Reshaping a minibinder against a bacterial four-helix bundle

A phenylalanine ring sits on the helical surface of the target, a bacterial four-helix bundle protein. With a histidine, a leucine and two tyrosines, it forms a strip of ring-shaped and greasy side chains bordered by charged ones.

The target sequence is: MNYEELNVFKESHKFVLEIYKITETFPNEEKFRLVDQLIRASYSIPSNIAEGNSRNTTKDYINYLYNARGSANEIKYFLLLSKDLGYISMERYLELKTKIEDIIKMLNGLINSLKRKI

The starting binder, 85 residues in three helices, is: SILARFARDFARFYDRIVLPILERFERENREIAGTPESEENEALARRLKRAKRRIERANREGDRDELERAIDDFADAFGEILARN

Predicted structure:
């Protein structure tokens, strides 16, 4: 794992902690709905990066990174929904949106770099 | 309850993703036993296992600052293991 790959892995894993933090205050009825969706999507990102990096082929790695990017885009939607439902402030929403957009940019850069190798 | 959720999720992540990679790394490392590289790899594996325990302890204690430091250490060690595969 080079520095670019390590950086996106570390940032995505730290982002998981932010999701656990903000969902602590969500209503209990959301525990098995919105909270569950946010947590699952957030953990999917570092899991797919690590598993994809351990695969034998670049094509397999790219497919795992597509899954990570898909999960990051789901998080964008669920964060917007959380803000619209009043569970997080506009300020907190914008902060988290910026962080997940940065992760998506790093994923896109990595995907594009790997595509040039195949 | 959210702390309990994190403990279960981290354990699942470790068991499904990290542990198989670590076990392969350690198995392959035994093939070069007695070299300086082998000693570096052993120290790296120990660092990862220690960071795992730090994460578990920090989460149980609700120590967010230590949890973040332990996750950084964990990610660094695991990333280095992945780089050496």

Every structure and outcome here is a computer prediction, and none has been tested in the laboratory.

At the start, the binder's first helix lies along target Tyr20, Tyr43 and Ser47, while its third covers target Phe9, Lys10, His13 and Leu17. Each mutant is made from the template, meaning the best design so far, and is compared with it. All substitutions are in the binder, and the target's residues are always labelled as such.

The first mutant changes aspartate 76 to glutamine and phenylalanine 78 to tryptophan, both in the third helix. Asp76 forms a salt bridge with target Lys10, and Phe78 rests on target Phe9 and Ala50. Predicted affinity falls far below the template's. The mutant has no reliable placement on the target, perhaps because the charge pair is gone, perhaps because the larger ring does not fit.

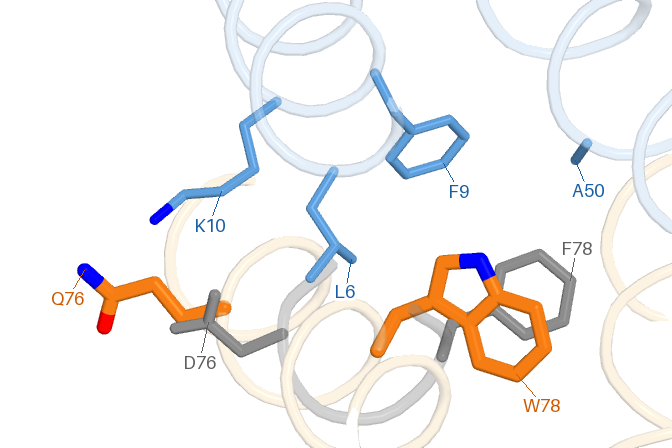
Phenylalanine 78 to tryptophan and aspartate 76 to glutamine near target Phe9, Lys10 and Ala50, with old side chains gray, new ones orange and target residues blue. These views use one predicted model apiece and draw its polar contacts as dashes; a bond that most other predictions lack is treated as absent in the text.

The next mutant changes glutamate 39 to arginine and phenylalanine 78 to isoleucine. Glu39, in the second helix, has no lasting contact with the target, whereas Phe78 meets target Phe9 and Ala50. The pair is predicted to be favorable for binding, and this becomes the template. Arg39 stays out of the interface, and Ile78 keeps only target Phe9. Elsewhere, Phe13 trades target Phe9 for target His13, Ile17 reaches target Ser47, and Leu82 reaches target Asn53. A smaller residue at 78 may let the helices settle differently, though neither substitution can be credited alone.

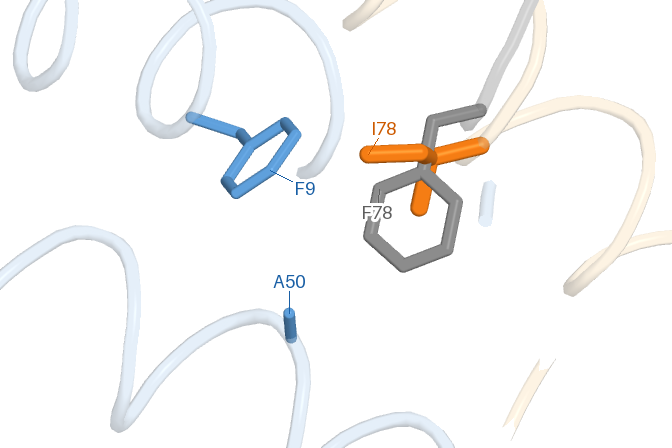
Phenylalanine 78 to isoleucine beside target Phe9 and Ala50.

Phenylalanine 13 to methionine comes with leucine 82 to valine. Phe13 lies against target His13, Tyr43 and Ser47, and Leu82 against target Met1, Asn53 and Ser54. With both substitutions present, the binder's hold is expected to loosen greatly. No dependable complex emerges. Losing a flat ring and shortening a leucine could each leave a gap in the packing.

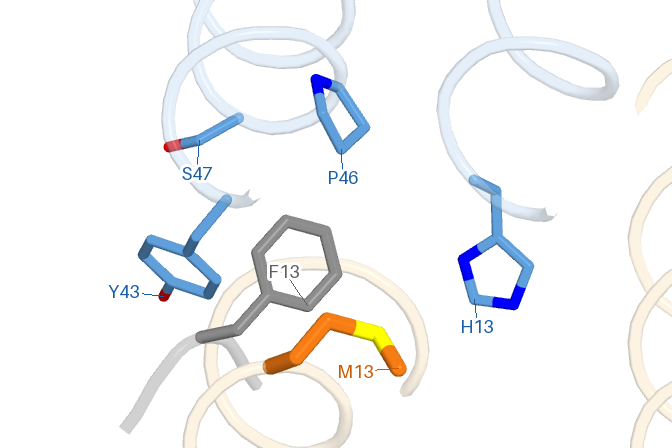
Phenylalanine 13 to methionine among target His13, Tyr43, Pro46 and Ser47.

Another mutant combines isoleucine 17 to methionine, arginine 24 to isoleucine and aspartate 76 to glutamine. Ile17 contacts target Ser47 and Glu51, Arg24 grazes target Ser54 and Asn56, and Asp76 pairs with target Lys10. The combination is worth a look, because it severely impairs modelled binding. Its position on the target is uncertain. Gln76 has now appeared in two large losses, which suggests, without proving, that the salt bridge matters.

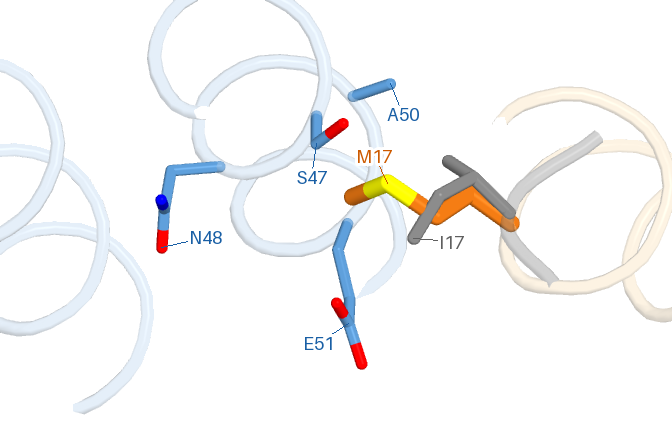
Isoleucine 17 to methionine, overlaid on the template's pose near target Ser47 and Glu51.

Isoleucine 2 to leucine is paired with alanine 75 to threonine. Ile2, at the start of the first helix, touches target Tyr20 and Glu24, while Ala75 in the third sits against target Phe9 and Lys10. The computed effect on binding is strongly negative. Leu2 retains only target Glu24, and Thr75 only target Phe9, so poorer packing at either site could be responsible.

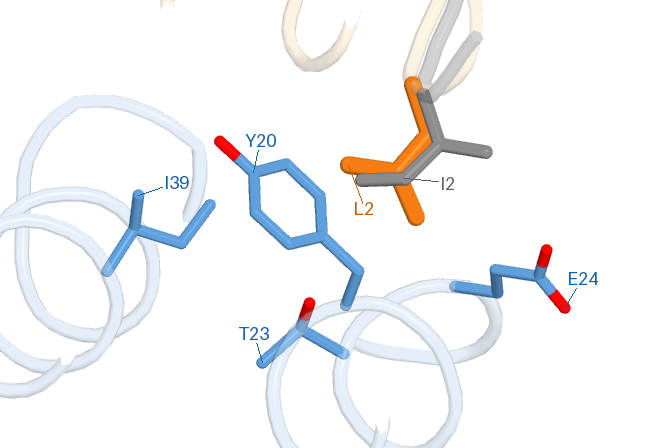
Isoleucine 2 to leucine near target Tyr20 and Glu24.

Alanine 75 to threonine is then made alone, again replacing the methyl group next to target Phe9 and Lys10. Predicted affinity declines from the template's, though less steeply, implying that Leu2 adds to the previous loss. Thr75 touches target Phe9 and His13, and the binder's Arg12 comes near the like-charged target Arg40. Threonine branches close to the backbone, which may sit awkwardly in this stretch of helix.

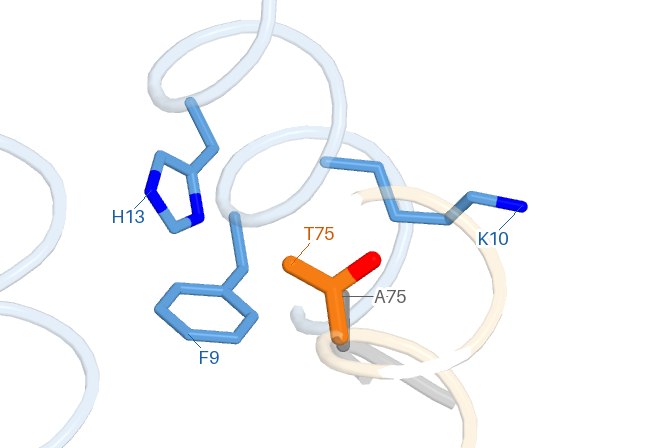
Alanine 75 to threonine beside target Phe9, Lys10 and His13.

Next come arginine 24 to leucine and alanine 75 to arginine. Arg24 only skims target Ser54 and Asn56, while Ala75 is close against target Phe9 and Lys10. Together they are predicted to be very unfavorable for binding. No trustworthy bound arrangement is found. A plausible cause is the long, positive arginine placed beside a target lysine.

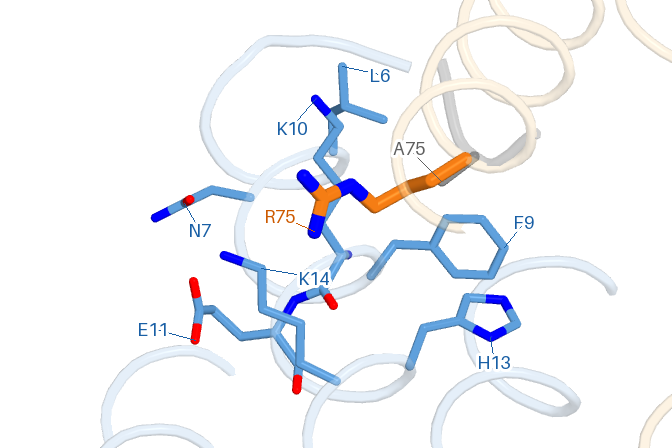
Alanine 75 to arginine, overlaid on the template's pose near target Phe9, Lys10, His13 and Lys14.

Within the first helix, phenylalanine 10 to proline joins phenylalanine 13 to methionine. Phe10 brushes target Tyr43, and Phe13 meets target His13, Tyr43 and Ser47. With these in place, the modelled hold loosens sharply. The binder cannot be placed with confidence. Proline lacks the backbone hydrogen that a helix uses for hydrogen bonding and may distort it, and Met13 is again a suspect.

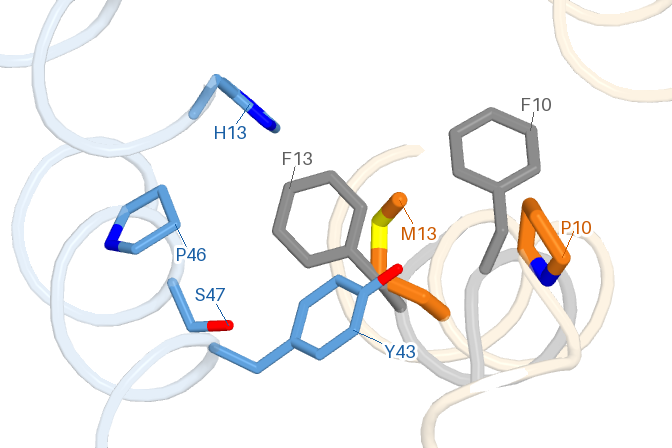
Phenylalanine 13 to methionine and phenylalanine 10 to proline, overlaid on the template's pose near target His13 and Tyr43.

In the third helix, glutamate 68 to leucine accompanies aspartate 72 to tyrosine. Glu68 lies near the like-charged target Glu18, and Asp72 lightly touches target Lys10 and Lys14. This pair deserves attention because it greatly impairs predicted binding. The complex is too uncertain to inspect. Any relief of repulsion may be outweighed by removing two acids that face a lysine-rich target helix.

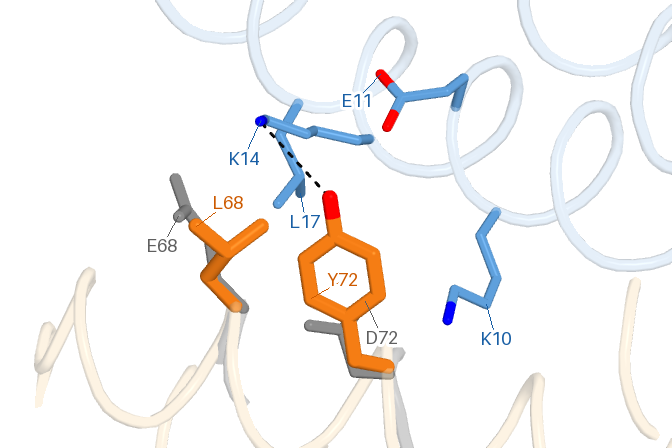
Aspartate 72 to tyrosine and glutamate 68 to leucine near target Lys10, Lys14 and Leu17.

Arginine 64 to histidine is tried with alanine 75 to phenylalanine. Arg64 forms a salt bridge with target Glu18 and lies against target Lys21 despite their shared charge, and Ala75 adjoins target Phe9 and Lys10. The expected effect on binding is heavily negative. No clear binding position emerges, so the lost salt bridge cannot be separated from the added ring.

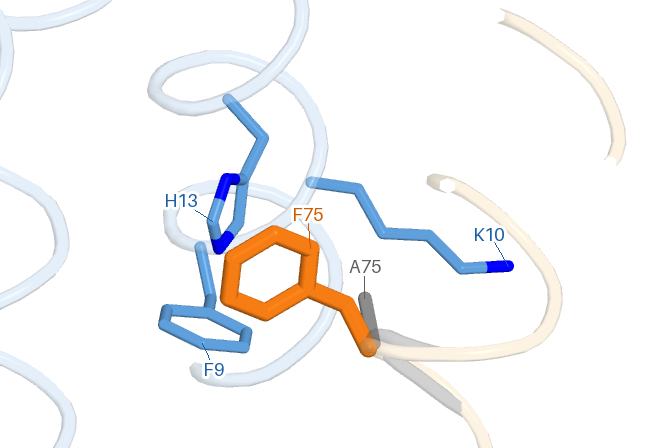
Alanine 75 to phenylalanine, overlaid on the template's pose near target Phe9, Lys10 and His13.

Isoleucine 17 to threonine alters a greasy first-helix side chain that rests on two polar target residues, Ser47 and Glu51. Predicted affinity improves, and the mutant becomes the template. Thr17 still lies against both residues and now hydrogen bonds to them. Its hydroxyl probably suits this polar patch better than hydrocarbon does, and the gain comes even though Arg12 approaches target Arg40.

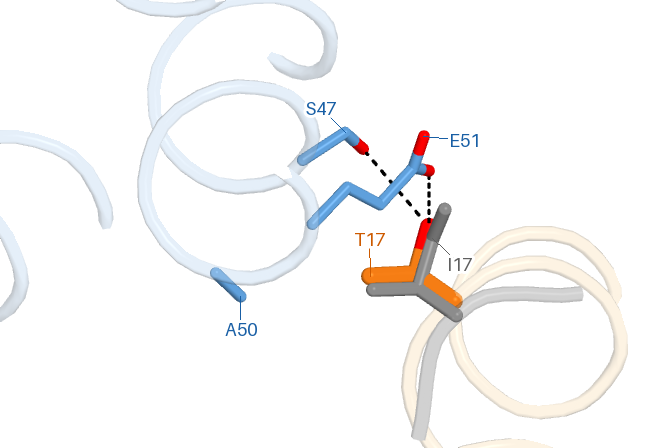
Isoleucine 17 to threonine beside target Ser47, Ala50 and Glu51.

The following mutant changes aspartate 9 to lysine, arginine 24 to lysine and leucine 82 to phenylalanine. Asp9 lies against target Tyr20 and Tyr43, hydrogen bonding to the former. Arg24 grazes target Ser54 and Asn56, and Leu82 contacts target Met1, Asn53 and Ser54. The set is computed to be highly unfavorable for binding. It yields no reliable complex. Lysine cannot accept a hydrogen bond as aspartate does, making position 9 a likely cause, though Phe82 could also crowd its site.

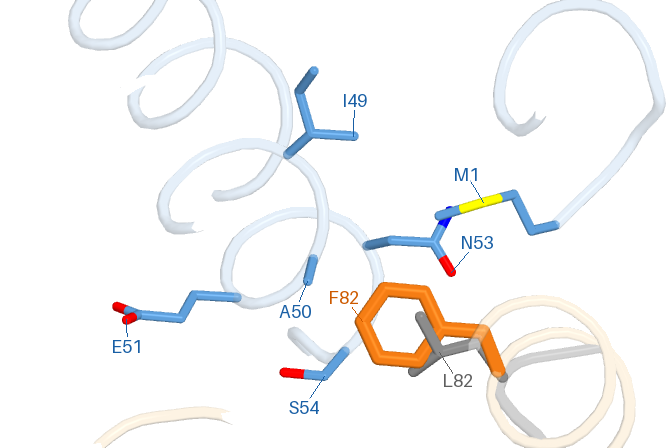
Leucine 82 to phenylalanine, overlaid on the template's pose near target Met1, Ala50, Asn53 and Ser54.

Arginine 5 to phenylalanine is combined with glutamate 68 to leucine. Arg5 makes a salt bridge with target Asp36 and leans on target Ile39, while Glu68 now just reaches target Leu17. Provided both are present, the binder's hold is predicted to be far looser. Its placement is unresolved. The missing salt bridge is one explanation, but Leu68 also belongs to an earlier large loss.

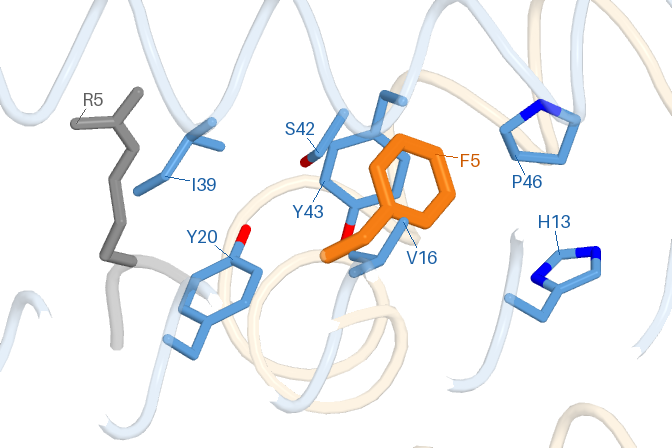
Arginine 5 to phenylalanine, overlaid on the template's pose near target Tyr20, Ile39 and Tyr43.

Three third-helix substitutions come together: alanine 75 to phenylalanine, isoleucine 78 to phenylalanine and glycine 79 to serine. Ala75 and Ile78 touch target Phe9, and Gly79 skims target Met1 and Leu6. The trio is worth a look, because it leaves predicted binding about the same, and the template is kept. Both rings meet target Phe9, with Phe75 adding target His13 and Phe78 target Ala50, while Ser79 makes only glancing contact. Arg5 and Leu82 gain contacts as Phe6, Phe13 and Thr17 lose some, so the changes may cancel. Position 75 can evidently take a large side chain in some settings.

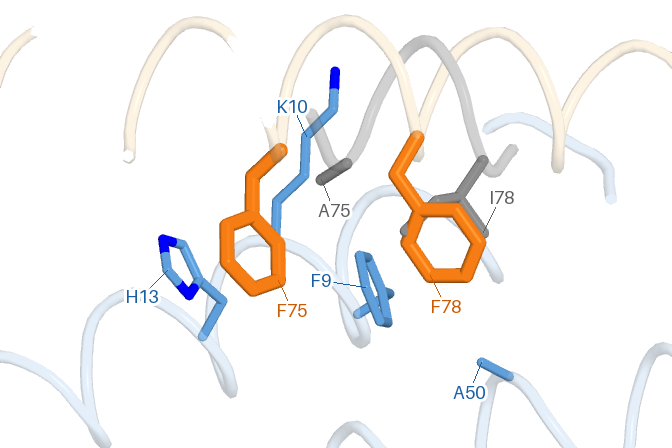
Alanine 75 to phenylalanine and isoleucine 78 to phenylalanine near target Phe9, His13 and Ala50.

Another mutant changes glutamate 61 to arginine, isoleucine 71 to asparagine and isoleucine 78 to phenylalanine. Glu61, in the second helix, has no regular target partner. Ile71 covers target His13 and Leu17, and Ile78 touches target Phe9. The modelled effect on binding is positive, and all three pass into the template. Asn71 hydrogen bonds to target His13 while staying against target Leu17, Phe78 adds target Ala50, and Arg61 remains out of contact. In addition, Phe13 regains target Phe9, Asp72 meets target Lys14 and Phe74 meets target His13, while Arg12 moves away from target Arg40. A polar partner for the histidine is an appealing explanation, but it is not tested alone.

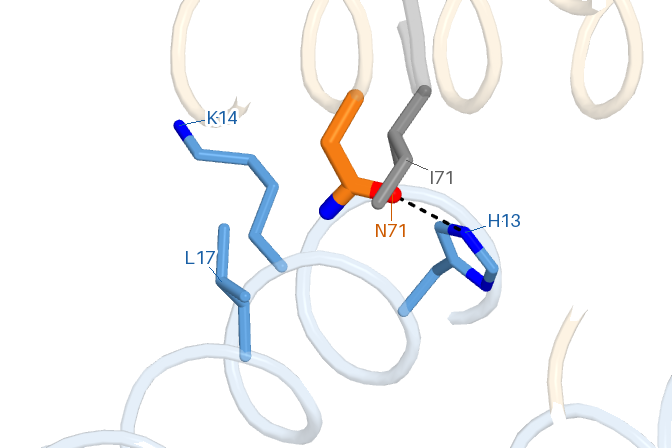
Isoleucine 71 to asparagine beside target His13, Lys14 and Leu17.

Asparagine 85 to tyrosine replaces the binder's terminal residue, which hydrogen bonds to target Asn53. Computed affinity drops far below the template's. Tyr85 merely brushes target Met1 and Asn53. Leu82 also loses its backbone hydrogen bond to target Asn53, and Ala75 its contact with target Lys10. The small amide seems to help fasten this end of the binder in a way the bulky ring cannot.

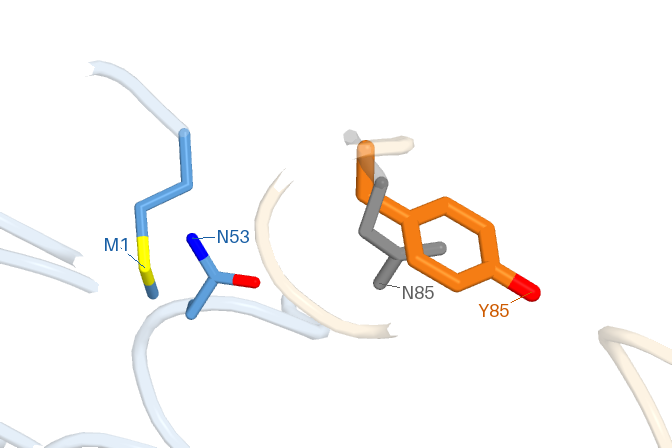
Asparagine 85 to tyrosine near target Met1 and Asn53.

Arginine 5 to histidine is paired with phenylalanine 10 to arginine. Arg5 lies on target Tyr20 and Ile39 and bridges to target Asp36, close to the like-charged target Arg40. Phe10 lightly touches target His13 and Tyr43. The pair is predicted to be strongly unfavorable for binding. No convincing complex forms in the model. Histidine, shorter and mostly uncharged, probably cannot keep the salt bridge, and Arg10 may bring unwelcome charge among the rings.

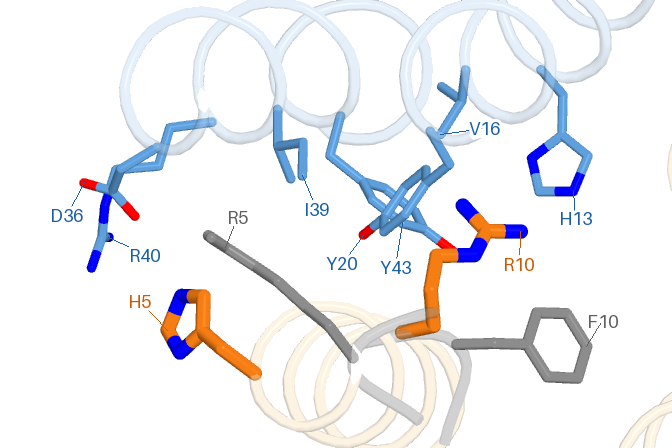
Arginine 5 to histidine and phenylalanine 10 to arginine, overlaid on the template's pose near target His13, Tyr20, Asp36 and Tyr43.

Valine 18 to alanine, lysine 52 to glutamine and phenylalanine 78 to methionine are made together. Val18 in the first helix and Lys52 in the second have no persistent target contact, while Phe78 rests on target Phe9 and Ala50. With all three present, the hold is expected to tighten, and this mutant becomes the template. Met78 keeps target Phe9, Phe10 settles against target His13, and Ala18 and Gln52 stay off the interface. Flexible methionine may adapt well to the target's ring, although the other two substitutions could act through the binder's own fold.

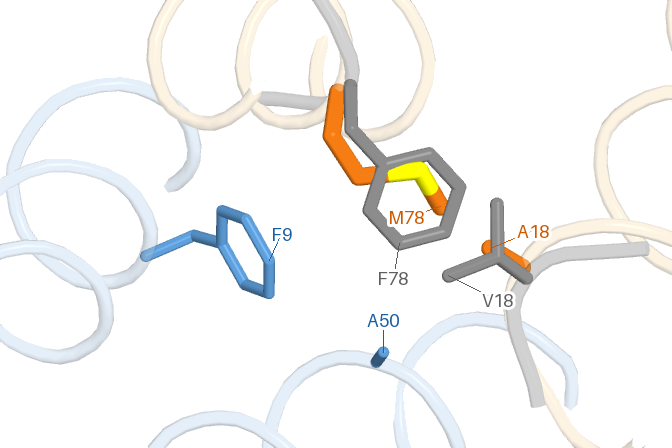
Phenylalanine 78 to methionine and valine 18 to alanine, with target Phe9 and Ala50.

Phenylalanine 10 to tyrosine comes with methionine 78 to arginine. Phe10 lies against target His13, and Met78 against target Phe9. The predicted effect on binding is strongly negative. The binder has no dependable position. Burying a charge against the target's phenylalanine is a likely cost, though the added hydroxyl at position 10 may contribute.

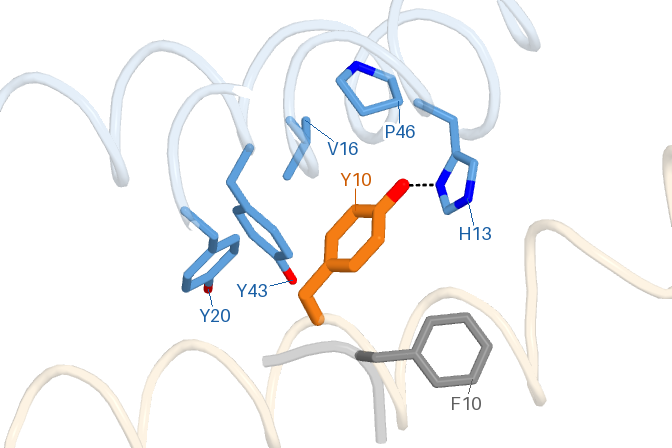
Phenylalanine 10 to tyrosine near target His13, Tyr20 and Tyr43.

The best design is therefore the template carrying Thr17, Ala18, Arg39, Gln52, Arg61, Asn71 and Met78. It is predicted to bind far better than the starting binder, and its interface is modelled with confidence.

Its sequence is: SILARFARDFARFYDRTALPILERFERENREIAGTPESRENEALARRLKRAQRRIERANRRGDRDELERANDDFADAMGEILARN

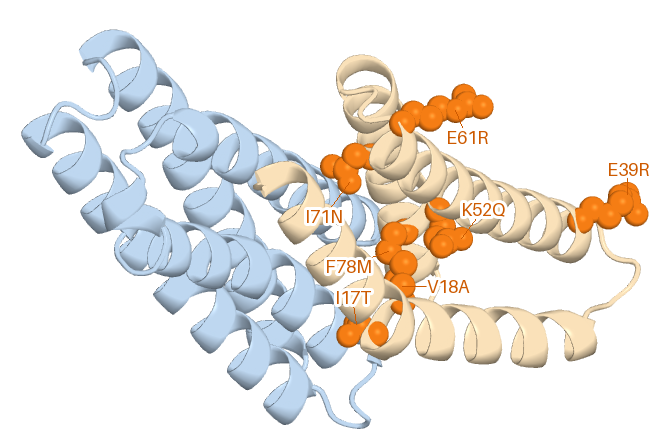
The whole final complex, with the target pale blue, the binder pale orange and side chains that differ from the start as orange spheres.

Against this target, the predictions favor a hydrophobic center presented by the binder's first and third helices. Phe6 covers target Leu17 and Tyr20, Phe10 and Phe74 meet target His13, and Phe13 spans target Phe9, His13 and Tyr43. Leu82 and position 78 also face target Phe9. Methionine, isoleucine and phenylalanine at 78 each appear in an improved mutant, whereas tryptophan and arginine appear only in much poorer ones.

The predictions also favor small polar side chains where the target offers a hydrogen bond: Thr17 for target Glu51, Asn85 for target Asn53, Asn71 for target His13 and Asp9 for target Tyr20. The first two have the firmest support, since single substitutions test them. Along the borders, the favored designs keep complementary charges, with Arg5 opposite target Asp36, Arg64 opposite target Glu24, and Glu68, Asp72 and Asp76 facing the target's lysines.

The computed results argue most directly against threonine at 75 and tyrosine at 85 and, by comparison between mutants, against leucine at 2. Less certainly, because the substitutions come in groups, they argue against removing the border charges, giving up the ring at 13, putting proline in the first helix, or pressing arginine against the target's aromatic strip.